# Mutating a minibinder against a YkuS family protein

The target is a YkuS family protein from Bacillota.

Target sequence: MQGIIAVEKTLSKLADILETKGYEIVDLSESDLVGVDAIVVGGTDINLLNIQDTATDVPVINATGKTFNEIIEELGRM

Starting binder sequence: SNRADFRRLEGYFEEASRAPRMSREARELRAKIEALMRELDALIREEERGGPDAARDREIKRLLLQVILKLYLFNKQVAEDNQ

Co-folded model of the target and the binder:
């Protein structure tokens, strides 16, 4: 289907919109990330996220500075 | 290296854990990170003893990502708790 997206709790409006688009949403703090197709975070602590290139194949989208539509389009291209 | 990445995250975690006030939410995140770091340390020790293994490395990377993301959430929660 559309996929499983782990989303930060503070992005609940985005999560609601993604559910209407057919995504399954899991909470970032509770998920073990198994089977997750993408991760969306809203934080400005980019230094921790720069470890991304040592991590898995799961893309991480930083929502900072992006509209909901931009994030949805990024997810659709995945 | 996986050990170097682990030590860096361990340092950030120890620093954040020095905050004087922690909500229930922060304490729950701390417990999750502690459990993940124990699991990571065990897998990295296996790597150090037995050399590279593709499946183990993928699991180490997945756990590293979980720690990174939970530590990000932990730092935010601790900051809120101590504002």
């Amino acid at each position: 289907m559309q996929g499983i997206i782990a989303v930060e709790k503070t992005l609940s409006k985005l999560a609601d919109i993604l559910e209407t688009k057919g995504y399954e949403i899991v909470d970032l703090s509770e998920s073990d990330l198994v089977g997750v197709d993408a991760i969306v975070v809203g934080g400005t602590d980019i230094n921790l996220l720069n470890i991304q290139d040592t991590a898995t194949d799961v893309p991480v989208i930083n929502a900072t500075g992006k509209t909901f539509n931009e994030i949805i389009e990024e997810l659709g291209r995945m | 290296s996986n050990r170097a990445d682990f030590r860096r995250l361990e340092g950030y975690f120890e620093e954040a854990s020095r905050a004087p006030r922690m909500s229930r939410e922060a304490r729950e995140l701390r417990a999750k990170i502690e459990a993940l770091m124990r699991e990571l340390d065990a897998l990295i020790r296996e790597e150090e003893r037995g050399g590279p293994d593709a499946a183990r490395d993928r699991e180490i990377k997945r756990l590293l990502l979980q720690v990174i993301l939970k530590l990000y959430l932990f730092n935010k929660q601790v900051a809120e708790d101590n504002q």

All structures and binding outcomes here are computed predictions rather than laboratory measurements.

## Candidate 1: Lys70Phe

Engineered into the starting binder, Lys70Phe tightens predicted binding. In binder helix 3, lysine's hydrogen bond to the backbone of target Ser31 gives way to a ring resting against target Ser29. Binder Gln66 shifts its backbone hydrogen bond from target Asp32 to Ser31, and binder Leu69 gains target Leu33. The loop may benefit from added packing while keeping a polar partner. This becomes the parent sequence.

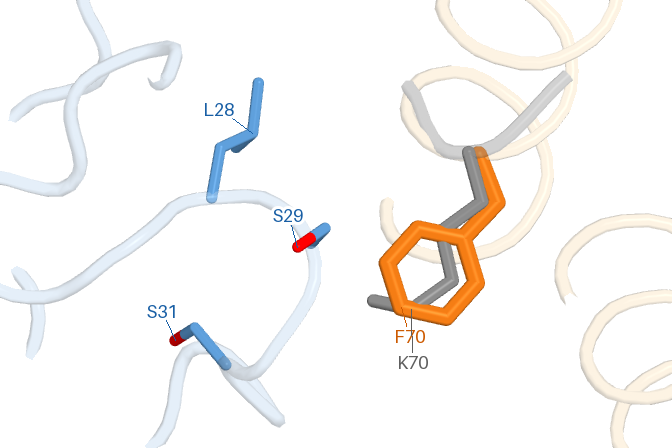
Lys70Phe, with the old side chain gray, the new one orange, and target Leu28, Ser29 and Ser31 blue. Only one of the repeated predictions is pictured each time, with dashes for its possible hydrogen bonds; the text follows the consensus of the predictions, so the two can differ.

## Candidate 2: Arg62Asn and Leu71Ile

Arg62Asn with Leu71Ile, both in helix 3, is predicted to be unfavorable. Arginine hydrogen-bonds to the backbone of target Asp32 and leans on target Val34, whereas the shorter asparagine only grazes Asp32. Binder Lys32 also loses its salt bridge to target Glu30. Isoleucine adds a contact with target Leu49, but the two mutations' effects cannot be separated. Neither is kept.

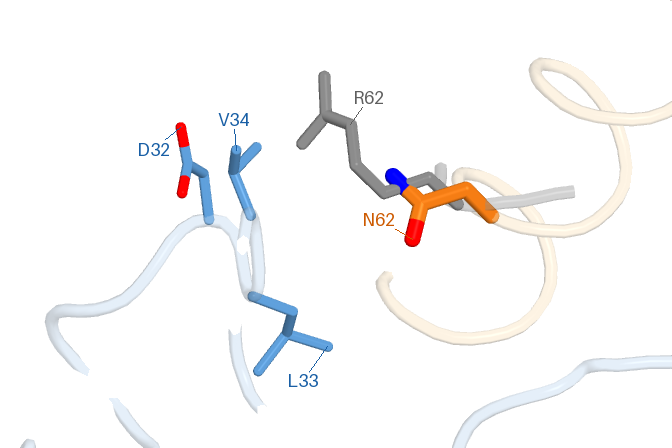
Arg62Asn beside target Asp32, Leu33 and Val34.

## Candidate 3: Ala54Pro

With Ala54Pro, the binder's modeled hold on the target is essentially unchanged. Neither residue makes lasting contact with the target from this helix 3 position, which may explain the indifference. Alanine stays.

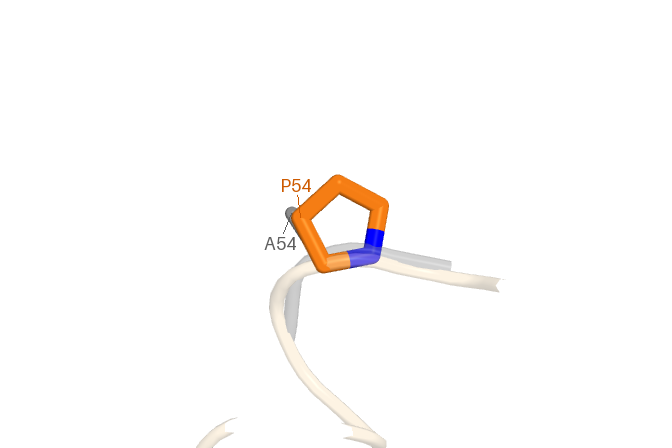
Ala54Pro, with no target residue near enough to show.

## Candidate 4: Leu69Met

According to the prediction, the Leu69Met variant binds better than the parent sequence. From helix 3, leucine touches target Leu28, Leu33 and Ile39; methionine keeps Leu28 and Ile39, while binder Leu65 trades target Thr56 for Val58. The flexible, unbranched side chain may let this hydrophobic patch settle more comfortably. The mutation is carried forward.

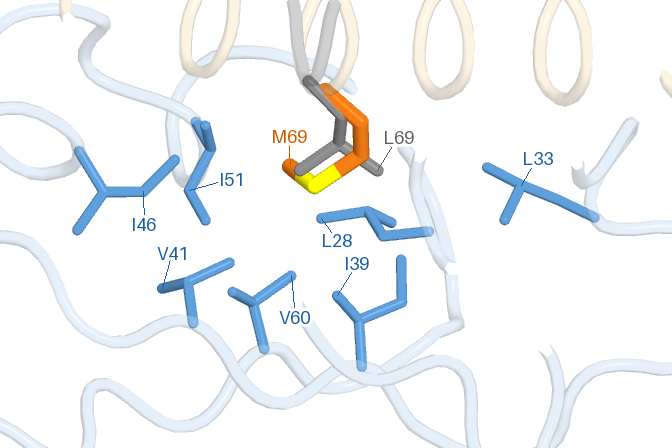
Leu69Met among target Leu28, Leu33, Ile39 and Val41.

## Candidate 5: Lys76Leu

Modeled next is Lys76Leu, in helix 3, and it appears to leave binding unaffected. Lysine forms a salt bridge with target Glu8, whereas leucine merely brushes target Glu8 and Asp45. Binder Leu73 also loses touch with that glutamate. The salt bridge seems to contribute little overall, though lysine stays.

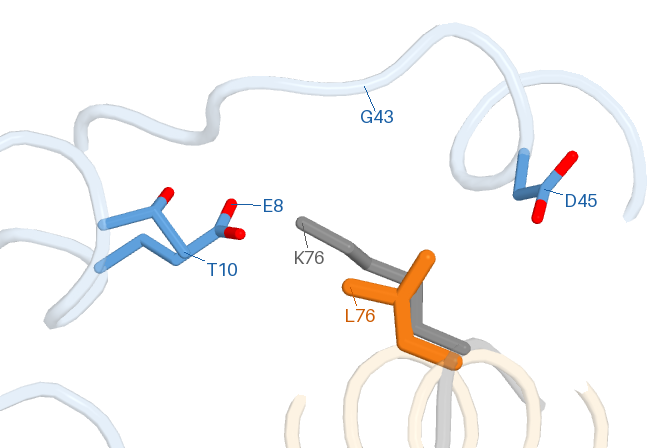
Lys76Leu near target Glu8 and Asp45.

## Candidate 6: Arg8Gln

Predicted binding, given Arg8Gln, stays level. In helix 1, arginine's hydrogen bond to target Thr54 is replaced by packing against target Ile51, which binder Leu9 and Tyr12 now also reach. The loss and gains may cancel, and the mutation is dropped.

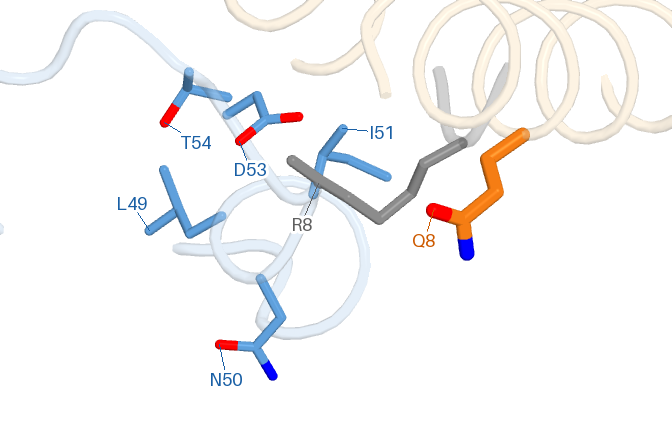
Arg8Gln near target Ile51 and Thr54.

## Candidate 7: Leu71Phe

Introduced into the parent sequence, Leu71Phe preserves predicted binding. Leucine has no stable target partner, while phenylalanine reaches target Leu48. Other binder residues gain target Ile51 and Thr56, so additional contacts do not guarantee an improvement. The parent sequence stands.

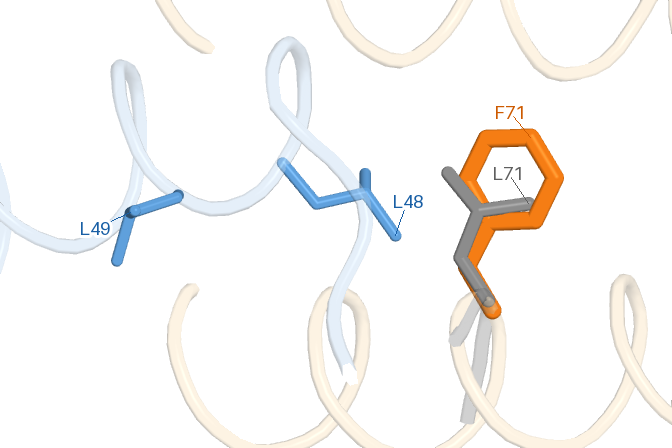
Leu71Phe beside target Leu48 and Leu49.

## Candidate 8: Tyr12Ile and Leu64Asn

For Tyr12Ile with Leu64Asn, the prediction is unfavorable. Binder Tyr12, in helix 1, skims target Leu48 and Asn50, and binder Leu64, in helix 3, lies against target Thr54. Neither replacement maintains target contact. Losing cover over this helical region may be the cost, though either mutation could be responsible. Both are discarded.

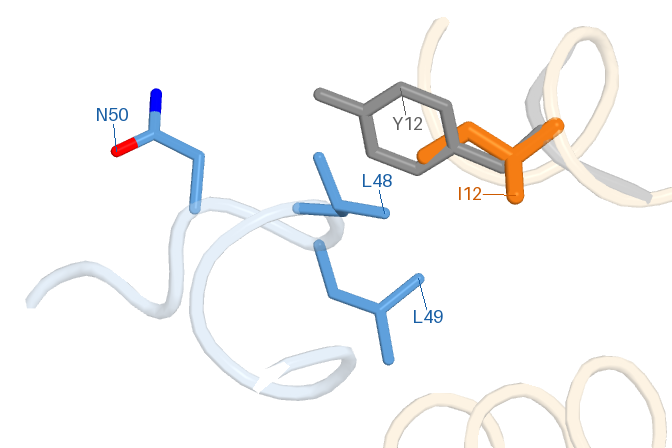
Tyr12Ile near target Leu48, Leu49 and Asn50.

## Candidate 9: Ile68Tyr

With Ile68Tyr, the computed grip on the target is about the same. Isoleucine, in helix 3, nestles against target Leu49, Ile51 and Thr54. Tyrosine exchanges Thr54 for target Asn50 and hydrogen-bonds to the backbones of the other two. Those bonds may only repay the cost of stripping water from the polar groups. Isoleucine is retained.

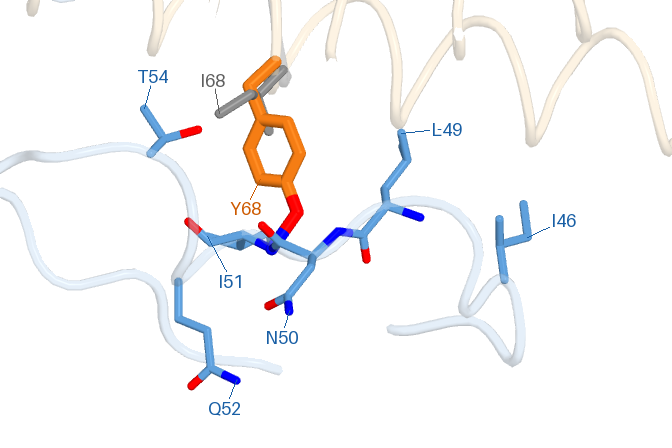
Ile68Tyr among target Leu49, Asn50, Ile51 and Thr54.

## Candidate 10: Leu65Val

The Leu65Val variant is predicted to bind worse than the parent sequence. From helix 3, leucine reaches target Leu33, Ile39 and Val58; valine meets only target Leu33 and Thr56. It is probably too short to fill this hydrophobic patch, and its branching is less suited to a helix. Leucine stays.

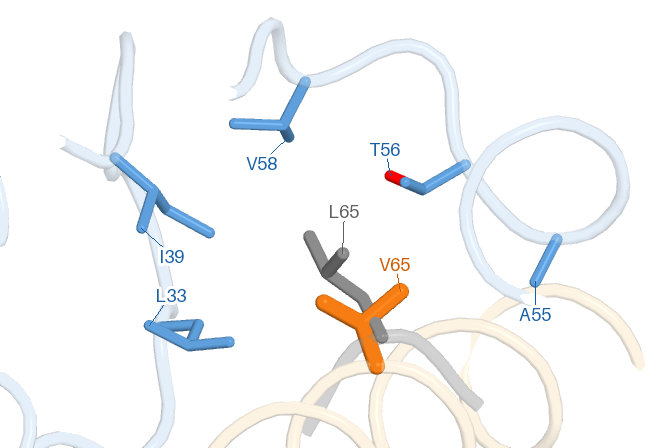
Leu65Val among target Leu33, Ile39, Thr56 and Val58.

## Candidate 11: Tyr72Trp

The mutation modeled here is Tyr72Trp, and it appears to impair binding severely. This helix 3 tyrosine hydrogen-bonds to target Glu8 and the backbones of target Gly42 and Gly43. Tryptophan still contacts target Val41 and Gly43 and spreads onto Thr44, Asp45, Leu48 and Leu49, but forms none of those bonds. Broader packing apparently cannot replace a well-placed hydroxyl. Tyrosine is kept.

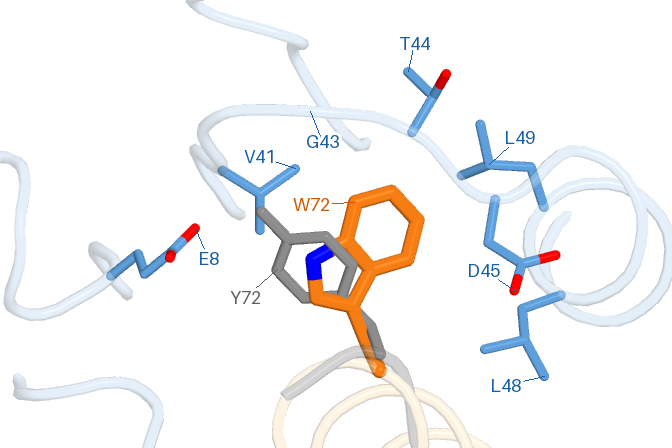
Tyr72Trp near target Glu8, Val41, Gly43 and Leu48.

## Candidate 12: Asp41Glu and Leu71Val

Given Asp41Glu and Leu71Val, predicted binding rises. Binder position 41, in helix 2, has no persistent target contact before or after. Valine picks up target Leu48, while binder Leu65 gains target Thr56 and binder Ile68 gains target Gln52. Phenylalanine at 71 also reached Leu48 without benefit, so that contact alone does not explain the gain, and neither mutation can be credited separately. Both enter the parent sequence.

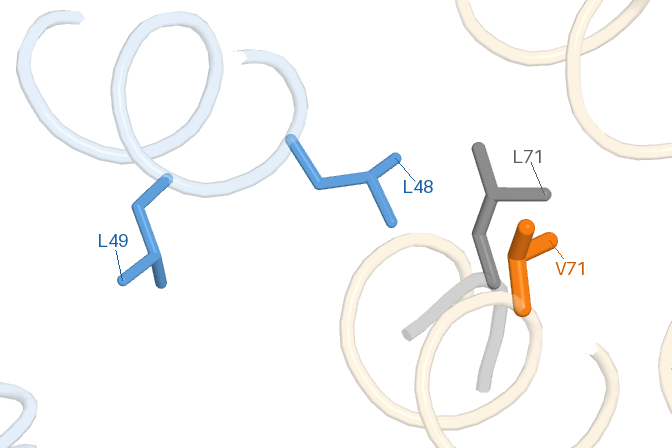
Leu71Val beside target Leu48 and Leu49.

## Candidate 13: Arg8Gln and Val71Asn

Built into the parent sequence, Arg8Gln and Val71Asn loosen predicted binding. Binder position 8 still touches target Ile51, and position 71 still touches target Leu48. Because Arg8Gln alone was neutral in an earlier parent, the likelier cause is a polar amide set against the target's leucine. Neither mutation is adopted.

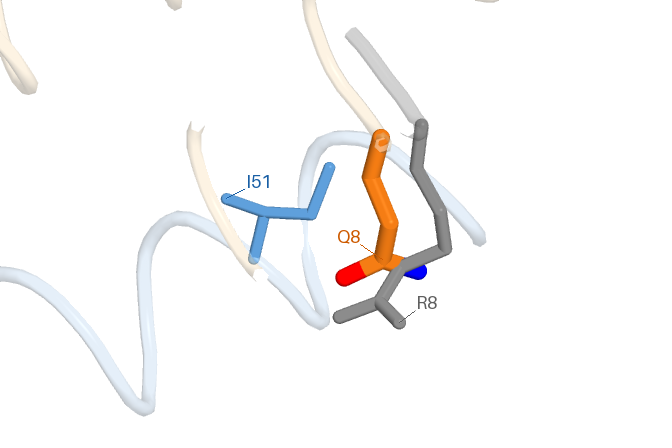
Arg8Gln beside target Ile51.

## Candidate 14: Arg8Met and Arg62Asn

Arg8Met with Arg62Asn is computed to be unfavorable. Methionine retains the contact with target Ile51. Asparagine meets target Val34 but gives up arginine's hydrogen bond to the backbone of target Asp32, and binder Lys61 leaves target Ala55. Both candidates containing Arg62Asn fare worse, suggesting that arginine's reach matters, although the mutation is never tried alone. Both arginines stay.

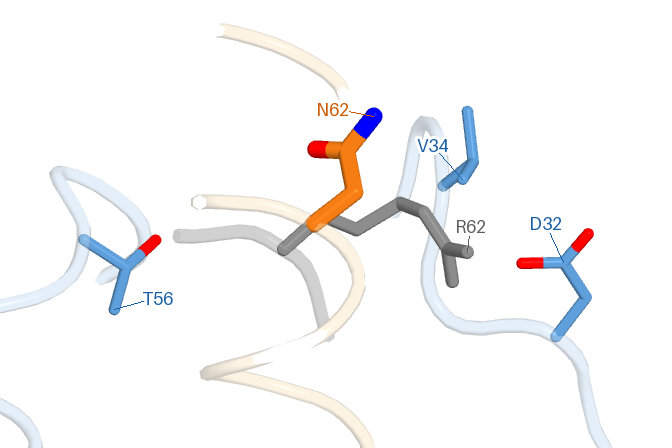
Arg62Asn near target Asp32, Val34 and Thr56.

## Candidate 15: Gln66Phe

With Gln66Phe, in helix 3, the predicted hold loosens sharply. The ring lies on target Asp32 and Leu33 but cannot reproduce glutamine's hydrogen bond to the backbone of target Ser31. Binder Lys32, Arg62 and Leu65 also lose their respective links to target Glu30, Asp32 and Leu33. A bulky ring here probably disrupts the polar network along this loop. Glutamine remains.

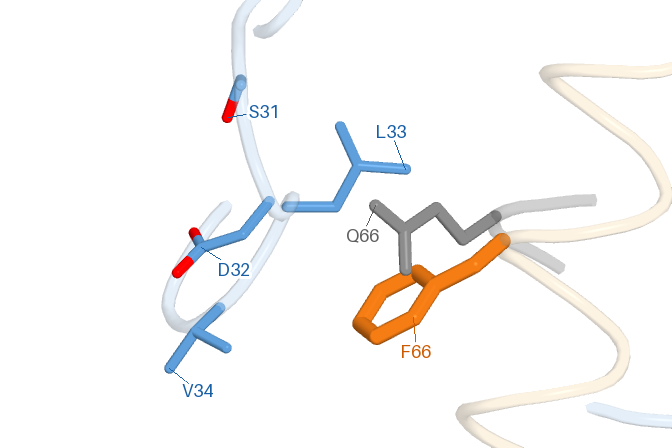
Gln66Phe beside target Ser31, Asp32, Leu33 and Val34.

## Candidate 16: Ile68Phe and Lys76Arg

According to the prediction, the variant with Ile68Phe and Lys76Arg binds worse than the parent sequence. Isoleucine contacts target Leu48, Ile51 and Gln52; phenylalanine keeps only Ile51, and binder Val71 loses Leu48. Arginine preserves the salt bridge to target Glu8. Lost packing is a plausible cause, but tyrosine was tolerated at 68 earlier and neither mutation is isolated. Both are set aside.

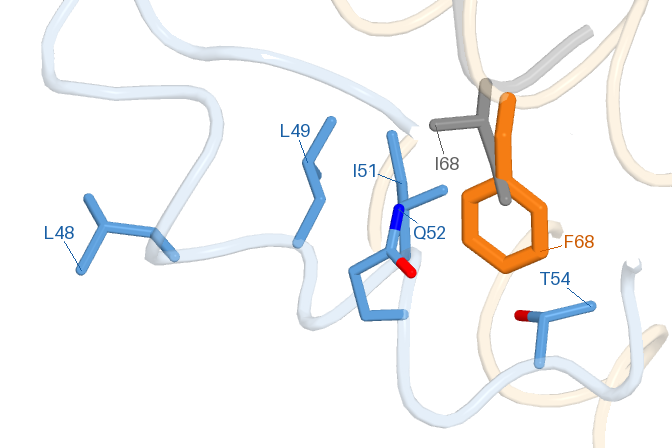
Ile68Phe among target Leu48, Ile51 and Gln52.

## The design with Asp41Glu, Leu69Met, Lys70Phe and Leu71Val

Candidate 12 is the best overall, and is predicted to bind far better than the starting binder.

Final sequence: SNRADFRRLEGYFEEASRAPRMSREARELRAKIEALMRELEALIREEERGGPDAARDREIKRLLLQVIMFVYLFNKQVAEDNQ

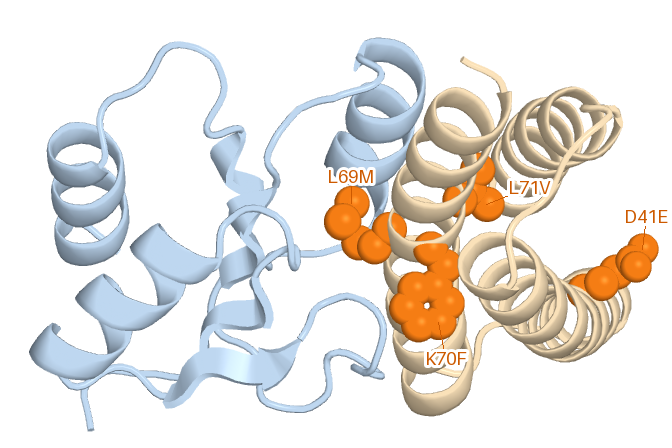
The final complex, with the target pale blue, the binder pale orange and the mutated side chains as orange spheres.

## What this target wants from a binder

The predictions favor an interface carried by binder helix 3. Leu65 and Met69 supply long hydrophobic side chains for the patch around target Leu28, Leu33, Ile39 and Val58. Binder Phe70 covers target Ser29, while binder Ile68 and Val71 offer compact nonpolar surfaces to target Leu48.

Polar groups are favored where they meet the backbone of the target's loops: binder Tyr72 at target Gly42 and Gly43, binder Gln66 at target Ser31, and probably binder Arg62 at target Asp32. The charges at binder positions 8 and 76 appear more dispensable.

The predictions argue most strongly against replacing binder Tyr72 or Gln66 with bulkier groups that forfeit these hydrogen bonds. They also disfavor shortening Leu65 and, less certainly, placing asparagine at 62 or 71.